# Designing a minibinder against a DUF35 protein

The target was a DUF35 domain-containing protein from Actinomycetes.

Target sequence: MKLDKGIDTPPALPTPAPMIDADSAAFWAATCDGRLMLGFCTACGEHFFYPRPLCPLCGAWDATLRESAGLGVVHSWTTVYHGVDEYADTGPYMLAYVTLDEGPTLLTNIVECANGIAVNDLVEVVFHRTAAAAALPRFRPVHGGEGL

Starting binder: GRRVLVSNFSPEVFAELVETPDPRELLRRNGATLVFVDDDRKTVALVRRGDDGEEEYAEVHLPDELFDAFKAAVEQ

The two are predicted to dock like this:
């Protein structure tokens, strides 16, 4: 009999399909290729979330898409004990804001975190496929030398 | 008997809490009460009455600056 530390992890999170519309289509398409896209304003040099042509920070009509490195830190978090809809039977899961190295802060889940997390922990993006043509960007702790 | 509290903050309420410039106004607007703060864990615990009449409870882990703002709001 083999028990590894995976026995202690929470159940896998569901992957509900996002609503995809004209404004979000490019973002979701990129997630299928493992790419997290941000808005980037060439006028003020800031990244933002919600790719769109108008920069929400300075008002210039100079926004483009730019790929995030997918790295950031935990800004804040809470445990959800009783989910709704697709999450009703998952058991406890993490709801967190992650601040990307490029600046934007995203609402997401932290996964692969059996040892817990803390504010300011380093995290990296992982993509969880949905039934739609989209993958959900979620984040996991970064540990030096942990993989192989 | 004691009440069983259920932590079920929606993403929208969590977002409001994290982004608030004014914790006291946020608590008043949401009908929420700060039931304790934990300096060691930088955690605030909140209770409010949900739409079904049950009390909702959550513990939220915050960056230092936001934690300090919530802590300051408790004295009033």

Every structure and binding outcome here is a computer model's prediction, and none was measured.

## Helix 1 and the loop before it

The first trial changed the binder's V to I at position 6 and A to N at position 15. V6, in a loop, rested against the target's H82, while A15, on helix 1, lay against the target's Y97. Computationally, this variant bound less well than the starting design, which remained the incumbent. The model could not place it reliably, so its contacts were unknown. Both side chains grew, and crowding or a polar amide against the tyrosine ring may have been the cost.

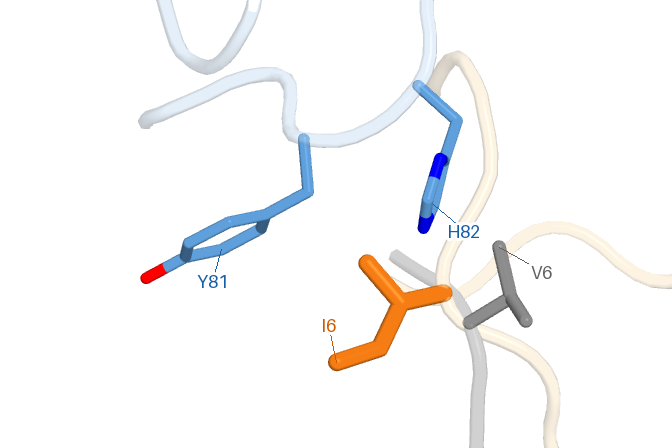
V to I at position 6 near the target's Y81 and H82, with the old side chain in gray, the new one in orange and target residues in blue. Only one of the repeated predictions is pictured each time, with dashes for its possible hydrogen bonds; only those that persist from model to model count as bonds in the text.

The second trial paired F to L at position 14 with E to Q at position 59. F14 reached from helix 1 into a patch formed by the target's S76, W77, T78, L95, A96, Y97 and L107. E59, on strand 3, hydrogen-bonded through its backbone to the target's T78. The predicted verdict on the pair was a large setback, and no trustworthy pose emerged. Glutamine can make the same backbone bond, so suspicion fell on the loss of the broad aromatic ring, although the two substitutions were not separated.

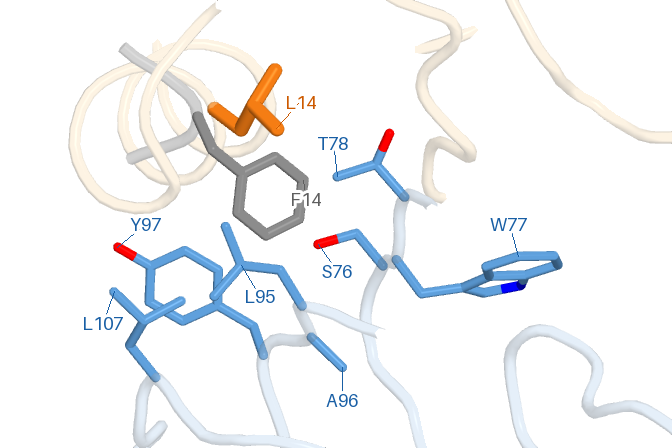
F to L at position 14, overlaid on the incumbent's pose, with target residues including W77, L95, Y97 and L107.

Next came S to Q at position 7 and E to R at position 59. The binder's S7 sat in the loop against the target's Y81, and E59 supplied the backbone bond to T78. One would expect this variant to bind far more weakly than the incumbent. Its position on the target was uncertain. Glutamine may have been too long for the loop site, or the charge reversal may have disturbed the surroundings of strand 3.

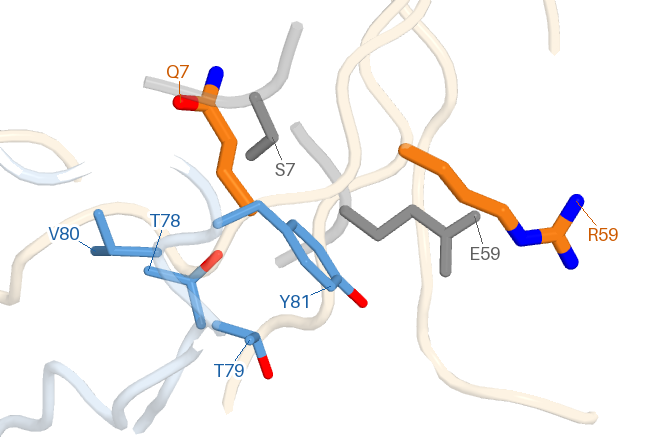
E to R at position 59 and S to Q at position 7, overlaid on the incumbent's pose beside the target's T78, T79, V80 and Y81.

The fourth trial made a single substitution, N to E at position 8. This binder loop residue only grazed the target's V80, H82, G83 and V84. In our computational screen, the substitution was predicted to weaken binding, and it left no dependable pose. Such faint contacts explained little, though asparagine often supports turns and may have helped shape the approach to helix 1.

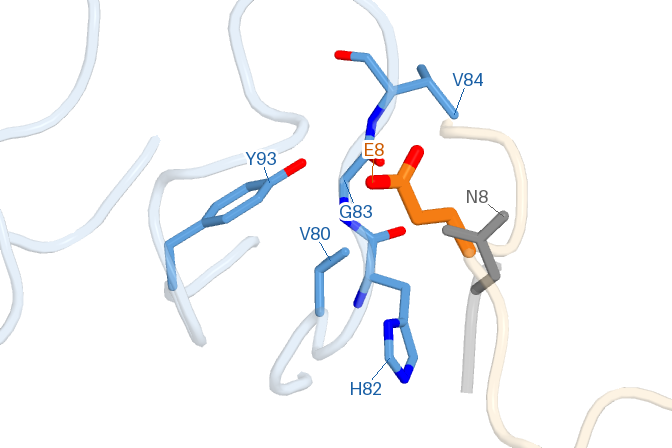
N to E at position 8, overlaid on the incumbent's pose near the target's V80, H82, G83, V84 and Y93.

## Position 14 and the target's strands

The fifth trial enlarged two helix 1 residues, with F to W at position 14 and V to I at position 18. F14 occupied the patch around the target's L95 and L107, and V18 leaned on the target's Y97. With both substitutions made, the binder was predicted to bind worse, and the model did not settle on a placement. Both side chains stayed hydrophobic, which suggested that shape mattered too and that one or both were an awkward fit.

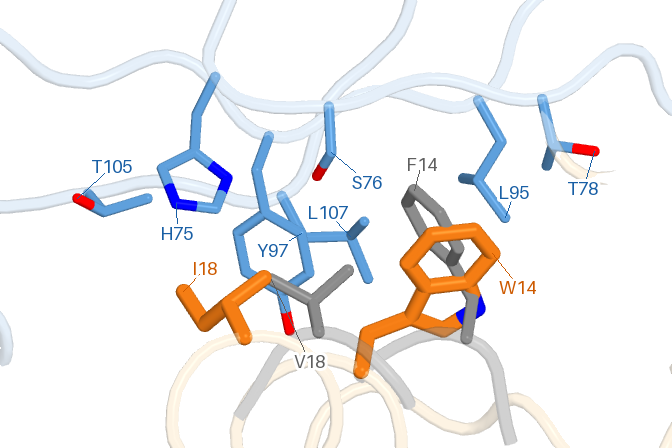
F to W at position 14 and V to I at position 18, overlaid on the incumbent's pose, with target residues including S76, L95, Y97 and L107.

The sixth trial combined N to T at position 8 with F to L at position 14. N8 skimmed the target's V80 and the loop after it, while F14 lay across its strands. Computationally, the variant compared very unfavorably with the incumbent and had no credible pose. Leucine at 14 had now appeared in two steep declines with different partners, pointing toward the missing ring, though position 8 had also proved sensitive on its own.

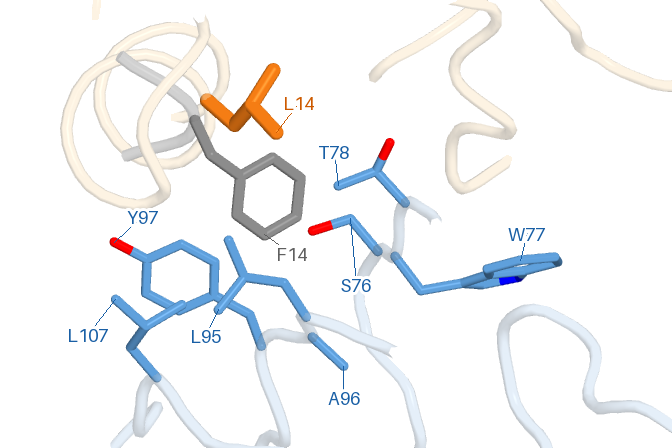
F to L at position 14, overlaid on the incumbent's pose among the target's S76, W77, T78, L95, A96, Y97 and L107.

The seventh trial made F to I at position 14 and E to A at position 19. Beside F14's broad contact, the binder's E19 merely brushed the target's Y97 from farther along helix 1. In summary, the prediction was a major setback, with no reliable view of the interface. Since E19 had touched so little, the likelier cause was isoleucine, which branches close to the backbone and lacks the reach and flat face of phenylalanine.

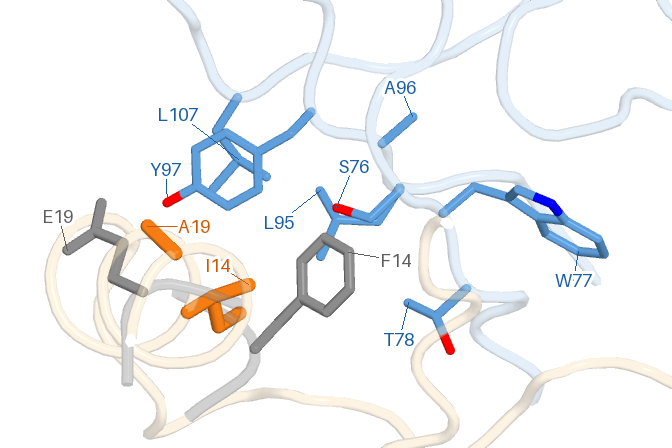
F to I at position 14 and E to A at position 19, with target residues including W77, L95, Y97 and L107.

In the eighth trial, F to V at position 14 came with H to F at position 61. F14 covered its usual patch. H61, on the binder's strand 3, shared a backbone-to-backbone hydrogen bond with the target's W77 and also lay against that residue. One would expect much weaker binding from this variant, which the model could not position with confidence. Valine probably left much of the patch uncovered, but losing histidine's polar ring could also have contributed.

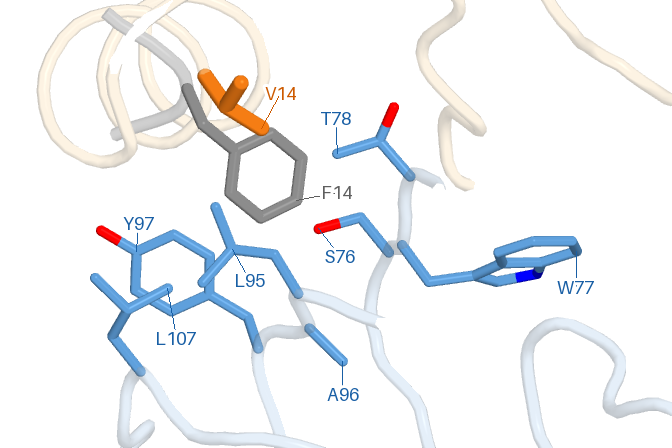
F to V at position 14, overlaid on the incumbent's pose, with target residues including T78, L95, Y97 and L107.

## The binder's body and the contacts around the target's Y97

The ninth trial changed L to F at position 26, a site on the binder's helix 2 with no consistent target contact. In our computational screen, this was predicted to strengthen binding greatly, and the variant became the incumbent. F26 made no lasting contact either, but the binder's E19 now settled against the target's Y97. The effect was presumably indirect: the larger ring may have firmed up the binder's own packing and helped present helix 1.

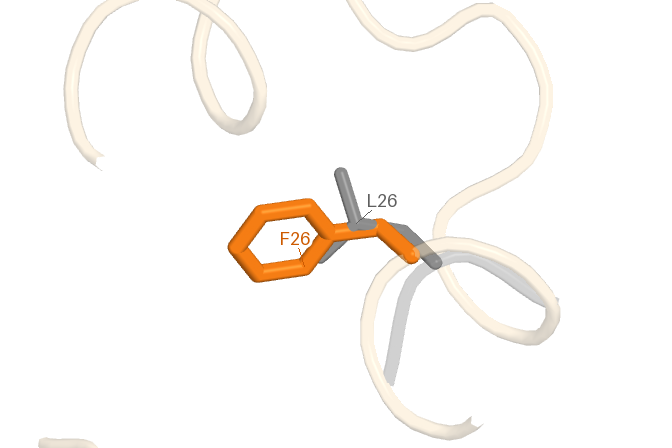
L to F at position 26, with no target residue close enough to be drawn.

The tenth trial, built on the F26 design, made V to E at position 18 and H to Y at position 61. V18 here touched the target's S76 and Y97, and H61 held its backbone bond and packing with the target's W77. Given these substitutions, the binder was expected to bind far worse. No convincing pose was found. A charge in a snug valine site could be costly to bury, and tyrosine, like phenylalanine earlier, may have been too bulky at 61. Either could have accounted for the result.

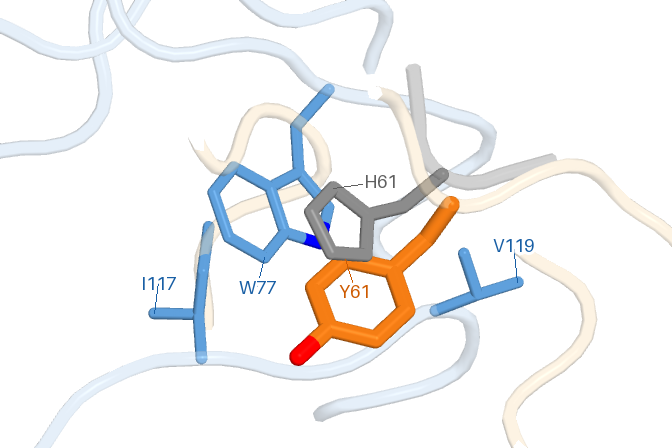
H to Y at position 61, overlaid on the incumbent's pose near the target's W77, I117 and V119.

The eleventh trial introduced E to F at position 19 and V to P at position 35. In the incumbent, E19 both hydrogen-bonded to the target's Y97 and pressed against it, while V35, on the binder's strand 1, had no regular target contact. Computationally, the variant bound more favorably than the incumbent and replaced it.

F19 kept the packing against Y97 without the hydrogen bond, and P35 stayed clear of the target. Two other contacts dropped away, the binder's P11 with the target's L95 and the binder's A15 with Y97. An aromatic neighbor may have suited the tyrosine better than a flexible, charged one, but an indirect effect of the proline could not be excluded.

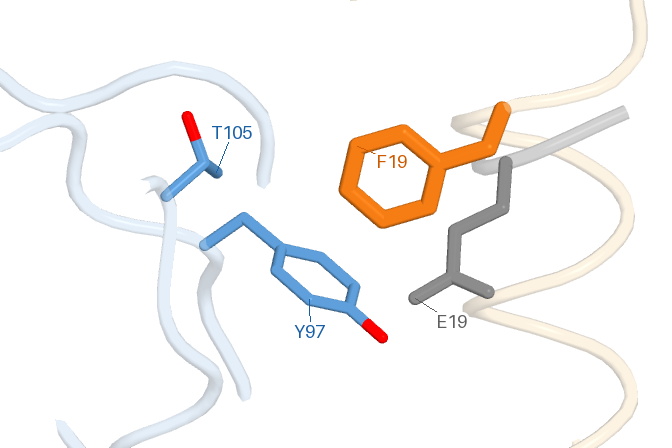
E to F at position 19 beside the target's Y97 and T105.

## Strand 3 and its neighboring loop

The twelfth trial made N to S at position 8 and E to P at position 59. N8 lightly touched the target's V80 and H82, and E59 still offered its backbone to the target's T78. The computed outcome amounted to a severe setback, without a reliable pose. Proline has no backbone NH and tends to distort strands, so it may have disrupted this attachment. Still, every replacement at 8 or 59 had appeared in a poorer design, so the cause might have been more general.

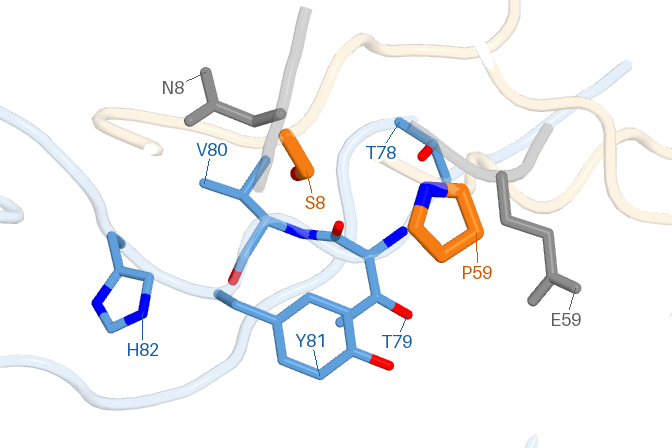
N to S at position 8 and E to P at position 59, overlaid on the incumbent's pose along the target's T78 through H82.

The thirteenth trial changed only L to F at position 62, on strand 3, where the leucine made glancing contact with the target's H75, S76 and V119. One would expect this variant to bind much less tightly than the incumbent. F62 still only skimmed H75 and V119, and the binder's S7 lost a backbone-to-backbone hydrogen bond with the target's Y81. These small differences did not explain so large a drop. The ring may have strained the binder's packing next to H61.

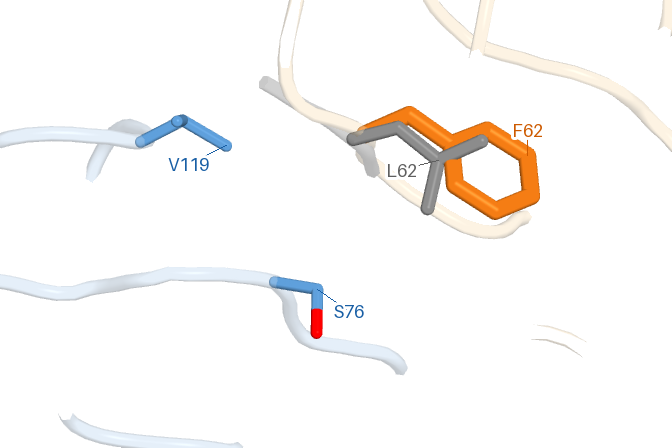
L to F at position 62 near the target's S76 and V119.

## Along helix 1

The fourteenth trial combined L to R at position 5 with P to I at position 11. The binder's L5, in a loop, had no persistent target contact, and P11, early in helix 1, only just reached the target's Y97 and L107. In our computational screen, the pair was predicted to strengthen binding, and it was carried forward.

I11 nestled against the target's V80, and the binder's S10 gained a hydrogen bond to the backbone of the target's T79. R5 made no consistent contact, while S7 gave up both its bond and its packing with Y81. Isoleucine against valine was a plausible hydrophobic gain, though arginine's share was unknown. The S7 bond was evidently dispensable here, making it a doubtful explanation for the previous trial.

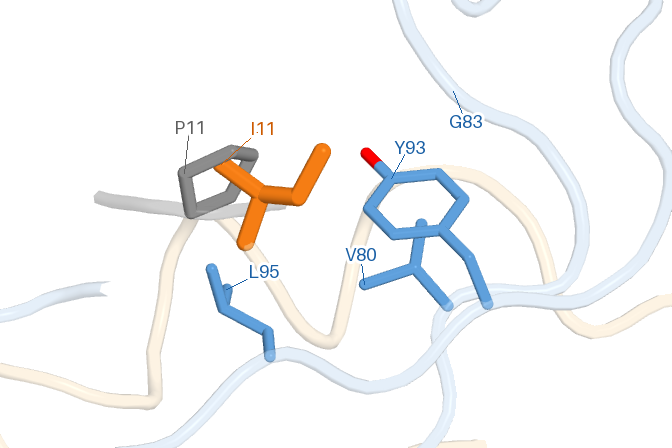
P to I at position 11, with the old binder overlaid on the new pose near the target's V80, G83, Y93 and L95.

The fifteenth trial made F to L at position 14 and L to I at position 34. F14 still spanned the target's strands, whereas L34, on the binder's strand 1, did not regularly meet the target. With these substitutions, the binder was predicted to bind worse, so the incumbent stayed.

L14 retained only a faint touch on the target's L95, and I34 remained out of contact. The binder's I11 moved from V80 to the target's L107, F19 picked up the target's T105, and S10 lost its bond to T79. This supported the inference that leucine could not fill the ring's place, even though position 34 had changed too.

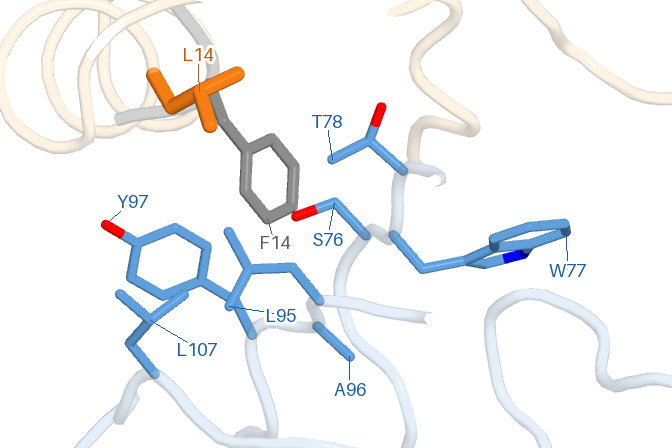
F to L at position 14 among the target's S76, W77, T78, L95, A96, Y97 and L107.

The sixteenth trial made V to F at position 18, where the binder's valine rested on the target's Y97. Computationally, the variant bound unfavorably compared with the incumbent and was set aside.

F18 reached the target's S76, W77 and T78 as well as Y97, but the pose shifted. F14 lost the target's S76, S10 lost its bond to T79, and I11 traded V80 for L95, while F19 gained the target's H75 and T105. The new ring apparently intruded on F14's territory and displaced the helix, so its broader contact did not make a better fit.

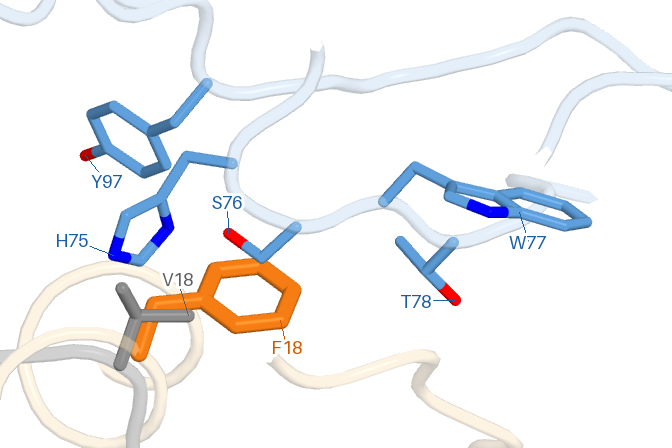
V to F at position 18 beside the target's H75, S76, W77, T78 and Y97.

## The interface as a whole

The best design came from the fourteenth trial. It carried L to R at position 5, P to I at position 11, E to F at position 19, L to F at position 26 and V to P at position 35. It was predicted to bind far better than the start, with a confidently modelled interface.

Final binder: GRRVRVSNFSIEVFAELVFTPDPREFLRRNGATLPFVDDDRKTVALVRRGDDGEEEYAEVHLPDELFDAFKAAVEQ

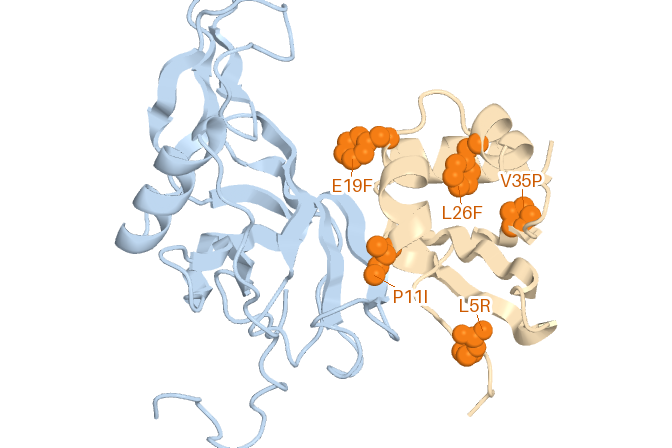
The final complex, with the target in pale blue, the binder in pale orange and side chains that differ from the start as orange spheres.

The predictions favored a hydrophobic face on helix 1, centered on F14 against the target's strands around W77, L95, Y97 and L107. Every design with a smaller or larger residue there fared worse, though each carried a second substitution. Around that ring, the preferred arrangement had a compact V18 and an aromatic F19 on the target's Y97, a hydrophobic I11 on its V80, and a small, polar S10 bonding to its T79 backbone.

Strand 3 provided a second attachment, with the binder's E59 and H61 bonding through their backbones to the target's T78 and W77, and the adjoining P63 resting on its H75. The predictions favored leaving that stretch intact, keeping N8 in the binder's loop, and placing phenylalanine at 26, away from the target. They argued against phenylalanine at 18 or 62 and, less directly, against a charge at 18, proline at 59 or a bulkier ring at 61.